The target is a HIRAN domain-containing protein from the Terrabacteria group.

Target sequence: MANTASSICVVEETTVAGTRHVPGVAEMAEGYAKGERFSLVRDAANRFDPWAVEVRDGQDRRIGYVSCECNEFVGRLLDGGKSVEGRLTSREQVGAWCRLVMEVHLND

Starting antibody Fv, numbered sequentially along each chain: VH: QVQLVQSGAEVKKPGASVKVSCKASGYTFTFHATNWVRQAPGQGLEWMGDILPAMDFIQYDKKFQGRVTMTRDTSISTAYMELSRLRSDDTAVYYCARGSSSSSMDGDLAVWGQGTTVTVSS VL: DIQMTQSPSFLSASVGDRVTITCRASQGISNYLAWYQQKPEKAPKRLIYAADDLSSGVPSRFSGSGSGTEFTLTISSLQPEDFATYYCQQDLDTPLTFGQGTKLEIK

All structures and binding effects here are computed predictions, not laboratory measurements.

## Mutant 1

What happens with VH Phe57 to Tyr and VL Leu92 to Tyr?

Result: The pair is predicted to improve binding and becomes the current lead. In CDR-H2, VH Tyr57 stays against target His21 and trades target Arg62 for Val22. In CDR-L3, VL Tyr92 still covers target Val94 and Gly95 but loses a backbone hydrogen bond to Trp97. Neither mutation can be credited alone.

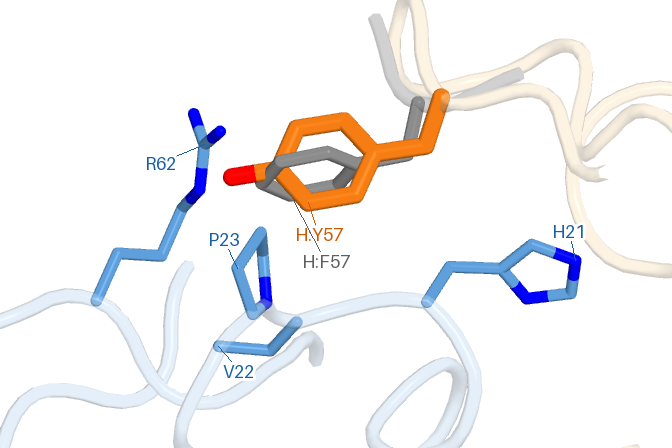
VH Phe57 (gray) to Tyr (orange), with target His21, Val22, Pro23 and Arg62 in blue. Each close-up shows one of several predicted models, with close polar atoms joined by dashes; only those that persist from model to model count as bonds in the text.

## Mutant 2

How do VH Phe31 to Tyr and VH Ala54 to Ile fare?

Result: A large predicted gain makes this the current lead. In CDR-H1, VH Tyr31 rests against fewer residues than Phe did, but its hydroxyl adds hydrogen bonds to target Asp49 and Asn71. In CDR-H2, VH Ile54 settles against target Tyr65, which Ala only grazed, plausibly burying more nonpolar surface.

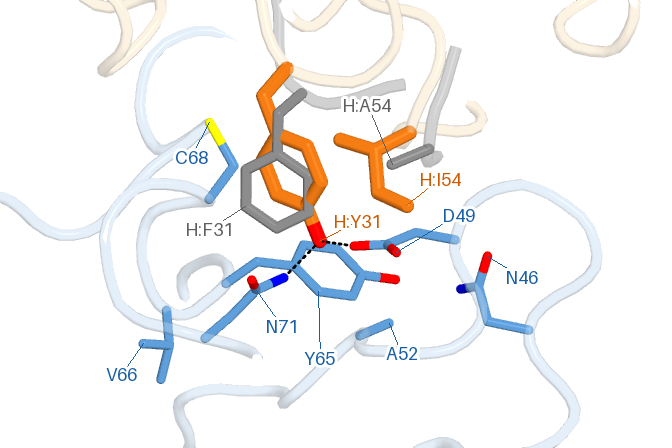
VH Phe31 to Tyr and Ala54 to Ile, with target Asp49, Tyr65 and Asn71.

## Mutant 3

What follows from VH Tyr31 to Phe and VH Tyr57 to Phe?

Result: Predicted binding is about the same, so the current lead stays. VH Phe31 exchanges its hydrogen bonds for added contact with target Ala17, Tyr65 and Ser67, while either ring at VH 57 meets target His21 and Pro23. Both hydroxyls appear dispensable.

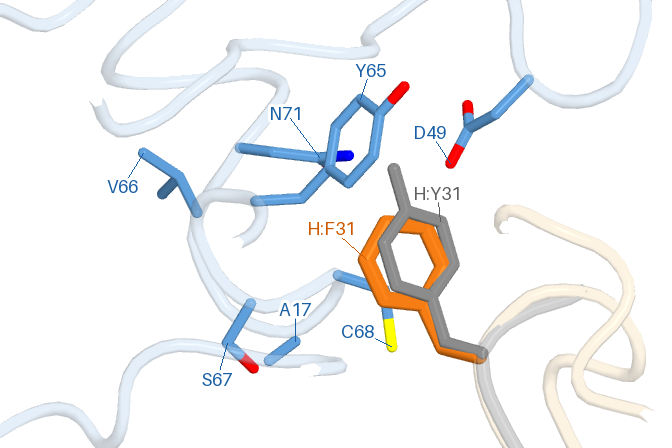
VH Tyr31 to Phe, with target Ala17, Asp49, Tyr65 and Ser67.

## Mutant 4

What does VL Ser30 to Arg do?

Result: The predicted effect is negative, and the mutation is dropped. This CDR-L1 serine has no stable target contact, whereas Arg forms a salt bridge with target Glu92 and a hydrogen bond to the Gln93 backbone. These seemingly favorable contacts do not explain the loss.

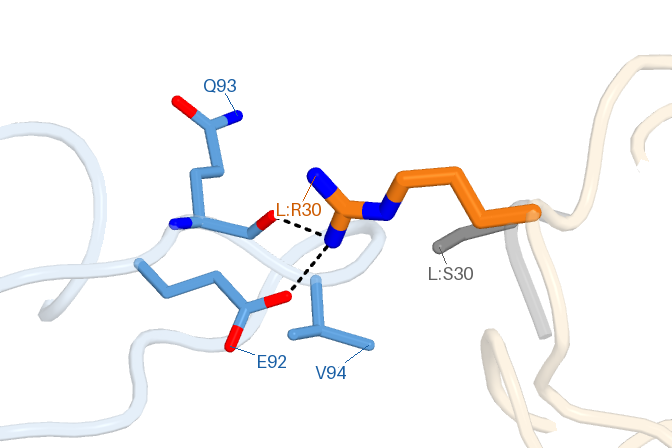
VL Ser30 to Arg, with target Glu92, Gln93 and Val94.

## Mutant 5

How does VH Tyr31 to Phe combine with VH Met105 to Gln?

Result: The mutant roughly matches the current lead in silico and is not kept. VH Phe31 again swaps hydrogen bonds for broader packing. In CDR-H3, VH Gln105 lacks Met's backbone hydrogen bond to target Arg20 and only brushes Arg99, whose salt bridge with VH Asp106 also disappears. Those contacts seem expendable here.

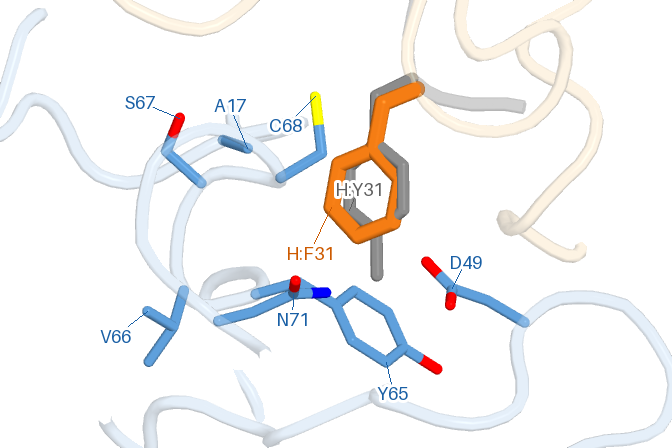
VH Tyr31 to Phe, with target Asp49, Cys68 and Asn71.

## Mutant 6

What comes of VH Met55 to Tyr with VL Asp93 to Thr?

Result: The predicted loss is large, and both are discarded. VH Met55 lies against target His21 and Tyr65; Tyr also reaches Gly18, Val22 and Arg62. VL Thr93 preserves Asp's contacts with target Gly95 and the Ala96 backbone. Elsewhere, VH Thr30 loses its hydrogen bond to the target Phe48 backbone. Crowding by the ring or removal of the charge could be responsible.

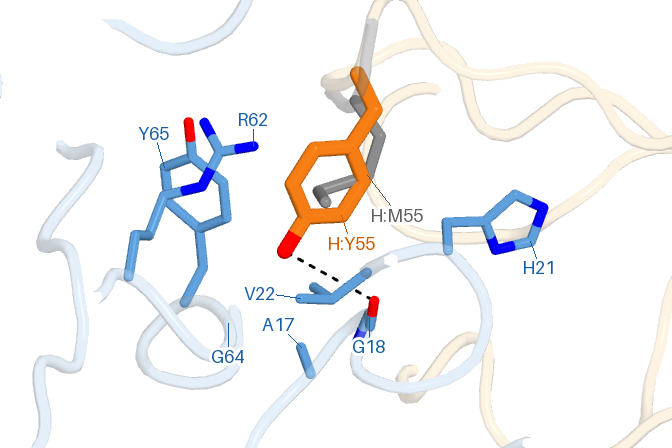
VH Met55 to Tyr, with target Gly18, His21, Arg62 and Tyr65.

## Mutant 7

What is the effect of VH Met105 to Ser?

Result: The predicted effect is essentially neutral, leaving the current lead in place. Ser gives up packing against target Arg99 but keeps the backbone hydrogen bond to Arg20, suggesting that a long side chain is unnecessary.

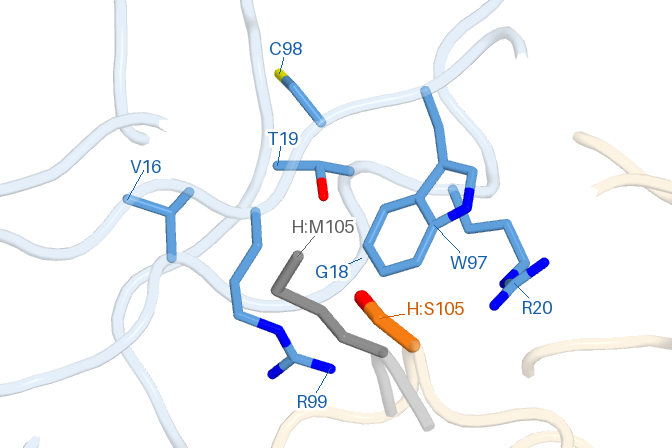
VH Met105 to Ser, with target Arg20, Trp97 and Arg99.

## Mutant 8

How do VH Tyr31 to Met and VH Leu52 to Lys perform?

Result: The mutant greatly underperforms in silico and is set aside. VH Met31 still touches target Asp49 and Cys68, without Tyr's hydrogen bonds. VH Lys52, like Leu, sits against target His21. Losing the aromatic ring or partly burying a positive charge may be costly.

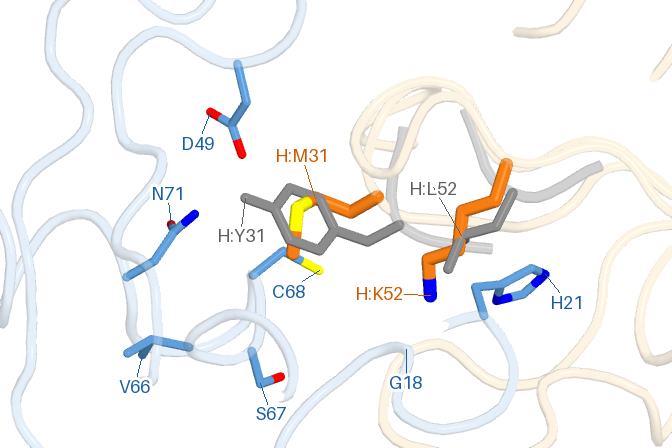
VH Tyr31 to Met and Leu52 to Lys, with target His21, Asp49 and Cys68.

## Mutant 9

What happens with VH Thr28 to Ser?

Result: It outperforms the current lead in silico and replaces it. In CDR-H1, Thr leans on target Cys68, while Ser, a methyl group smaller, hardly reaches it. The reduced contact offers no clear reason for the gain.

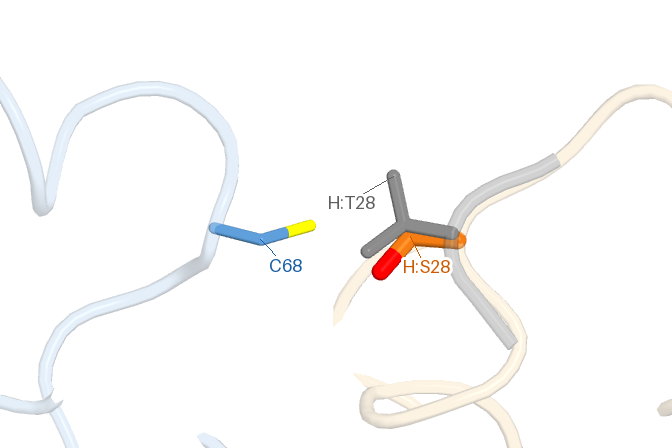
VH Thr28 to Ser, with target Cys68.

## Mutant 10

What do VH Thr30 to Asn and VH Met105 to Gly do together?

Result: They are predicted to impair binding severely, and neither is retained. VH Asn30 reproduces Thr's packing and hydrogen bond at target Phe48. VH Met105 contacts target Gly18 and Arg99 in the current lead, whereas Gly only skims the surface. Since Ser was tolerated, Gly may make the loop too flexible, although VH Asn30 could also contribute.

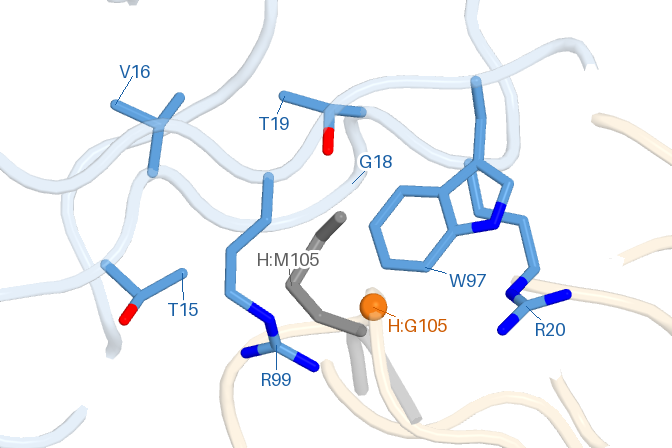
VH Met105 to Gly, with target Gly18, Arg20 and Arg99.

## Mutant 11

How does VH Ile54 to Ala fare?

Result: This brings a large predicted loss, so Ile stays. Ala scarcely reaches target Tyr65, against which Ile packs. The single reversal isolates one mutation from mutant 2 and suggests that hydrophobic contact with this ring matters greatly.

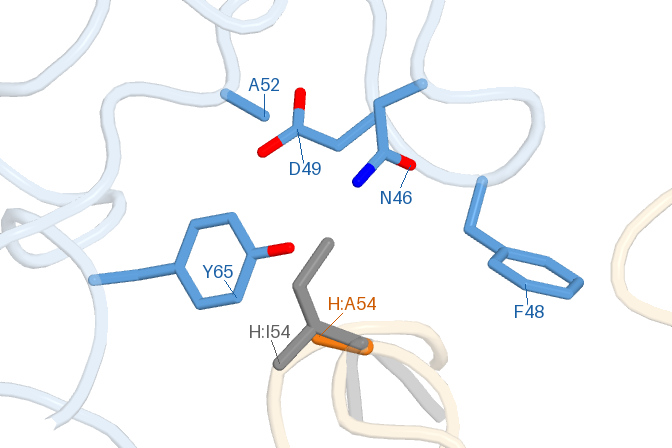
VH Ile54 to Ala, with target Asn46, Phe48 and Tyr65.

## Mutant 12

What follows from VH Tyr31 to Phe with VL Asp93 to Ser?

Result: The predicted effect is strongly negative, and the current lead stands. VH Phe31 again forgoes hydrogen bonds. VL Ser93 loses Asp's contact with target Gly95 and hydrogen bond to the Ala96 backbone, merely grazing Arg20. Because VH Phe31 appeared in two neutral mutants, the VL mutation is the likelier cause.

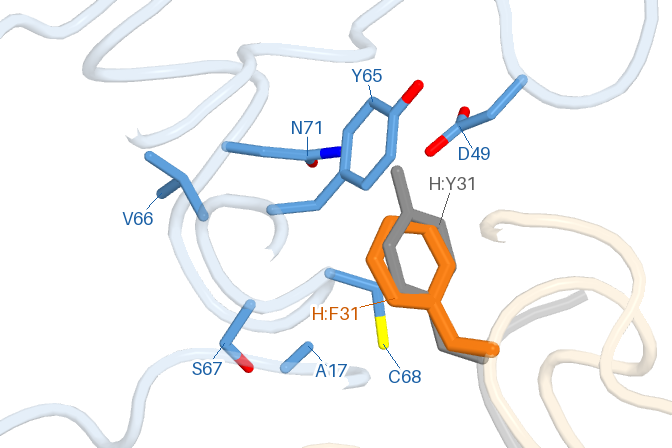
VH Tyr31 to Phe, with target Ala17, Asp49, Ser67 and Cys68.

## Mutant 13

What comes of VH Asp56 to Gln and VL Tyr92 to His?

Result: This is a much poorer predicted binder and is not carried forward. VH Gln56 touches target Phe48 in place of Asp's salt bridge to Arg62. VL His92 keeps target Val94, loses Gly95 and gains a backbone hydrogen bond to Trp97. The missing charge pair or the smaller ring could account for the drop.

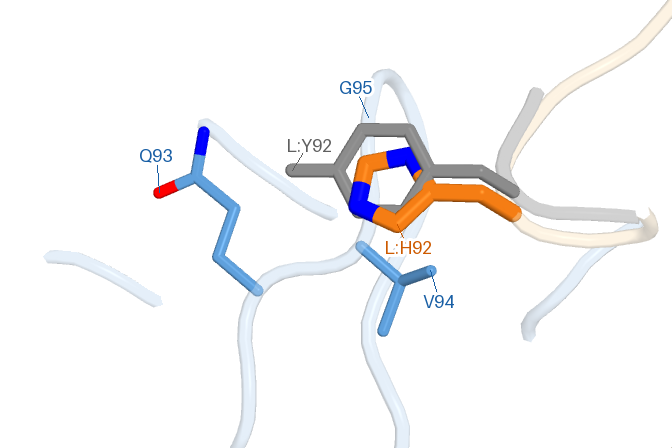
VL Tyr92 to His, with target Gln93, Val94 and Gly95.

## Mutant 14

How do VH Ser28 to Met and VL Asp93 to Met perform?

Result: The pair underperforms by a wide margin in silico and is dropped. VH Met28 restores packing against target Cys68, while VL Met93 loses its hold on target Gly95 and Ala96. Either might hurt, since the smaller residue was favored at VH 28 and earlier replacements of VL Asp93 accompanied large losses.

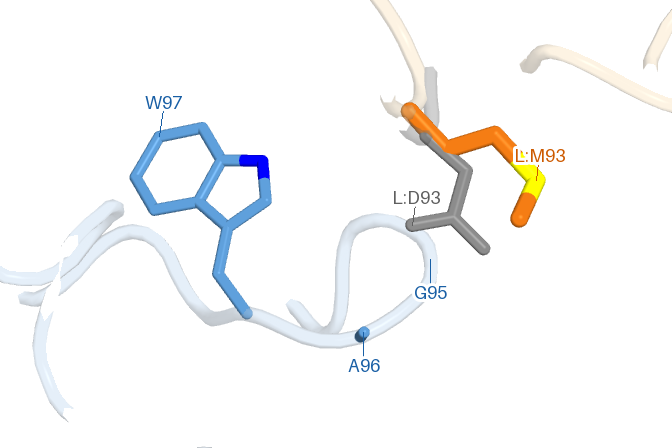
VL Asp93 to Met, with target Gly95, Ala96 and Trp97.

## Mutant 15

What does VH Tyr31 to Glu do?

Result: It is predicted to impair binding sharply, so Tyr remains. Glu keeps the hydrogen bond to target Asn71 and contact with Cys68, but puts a negative charge beside Asp49. Repulsion, perhaps compounded by losing the ring, is a likely explanation.

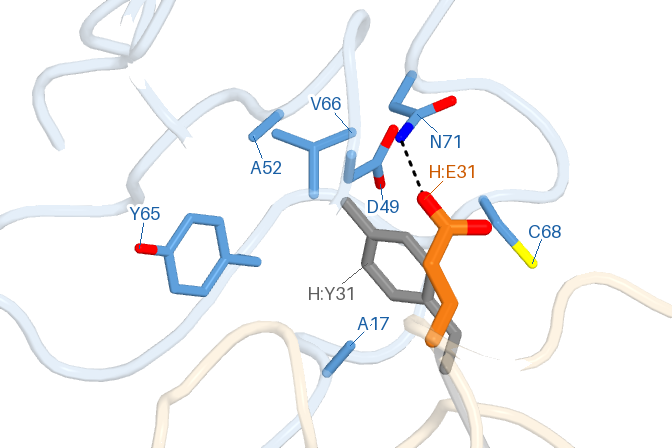
VH Tyr31 to Glu, with target Asp49, Cys68 and Asn71.

## What the predictions favor

The best design is mutant 9, a far better predicted binder than the start. It carries VH Thr28 to Ser, Phe31 to Tyr, Ala54 to Ile and Phe57 to Tyr, plus VL Leu92 to Tyr.

Final sequence: VH: QVQLVQSGAEVKKPGASVKVSCKASGYSFTYHATNWVRQAPGQGLEWMGDILPIMDYIQYDKKFQGRVTMTRDTSISTAYMELSRLRSDDTAVYYCARGSSSSSMDGDLAVWGQGTTVTVSS VL: DIQMTQSPSFLSASVGDRVTITCRASQGISNYLAWYQQKPEKAPKRLIYAADDLSSGVPSRFSGSGSGTEFTLTISSLQPEDFATYYCQQDYDTPLTFGQGTKLEIK

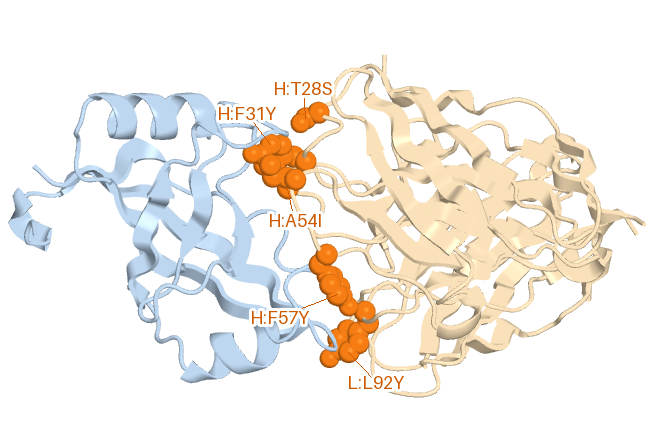
The final complex, with the target pale blue, the binder pale orange and the mutated side chains as orange spheres.

The predictions most clearly favor a substantial hydrophobic side chain, Ile, at VH 54 against target Tyr65. They also favor Tyr or Phe at VH 31 beside target Asp49 and Cys68, accept either ring at VH 57 against target His21, and prefer Ser to Thr at VH 28.

Paired mutations give less certain support for keeping nonpolar VH Leu52 and Met55 near target His21, acidic VH Asp56 opposite target Arg62, and VL Tyr92 and Asp93 along target Val94 through Ala96. VH 105 accepts Met, Ser or Gln.

The predictions argue against Ala at VH 54, a negative charge at VH 31 and Arg at VL 30, and more tentatively against Lys at VH 52, Tyr at VH 55 and Gly at VH 105. Extra contacts alone do not make a better predicted binder for this target.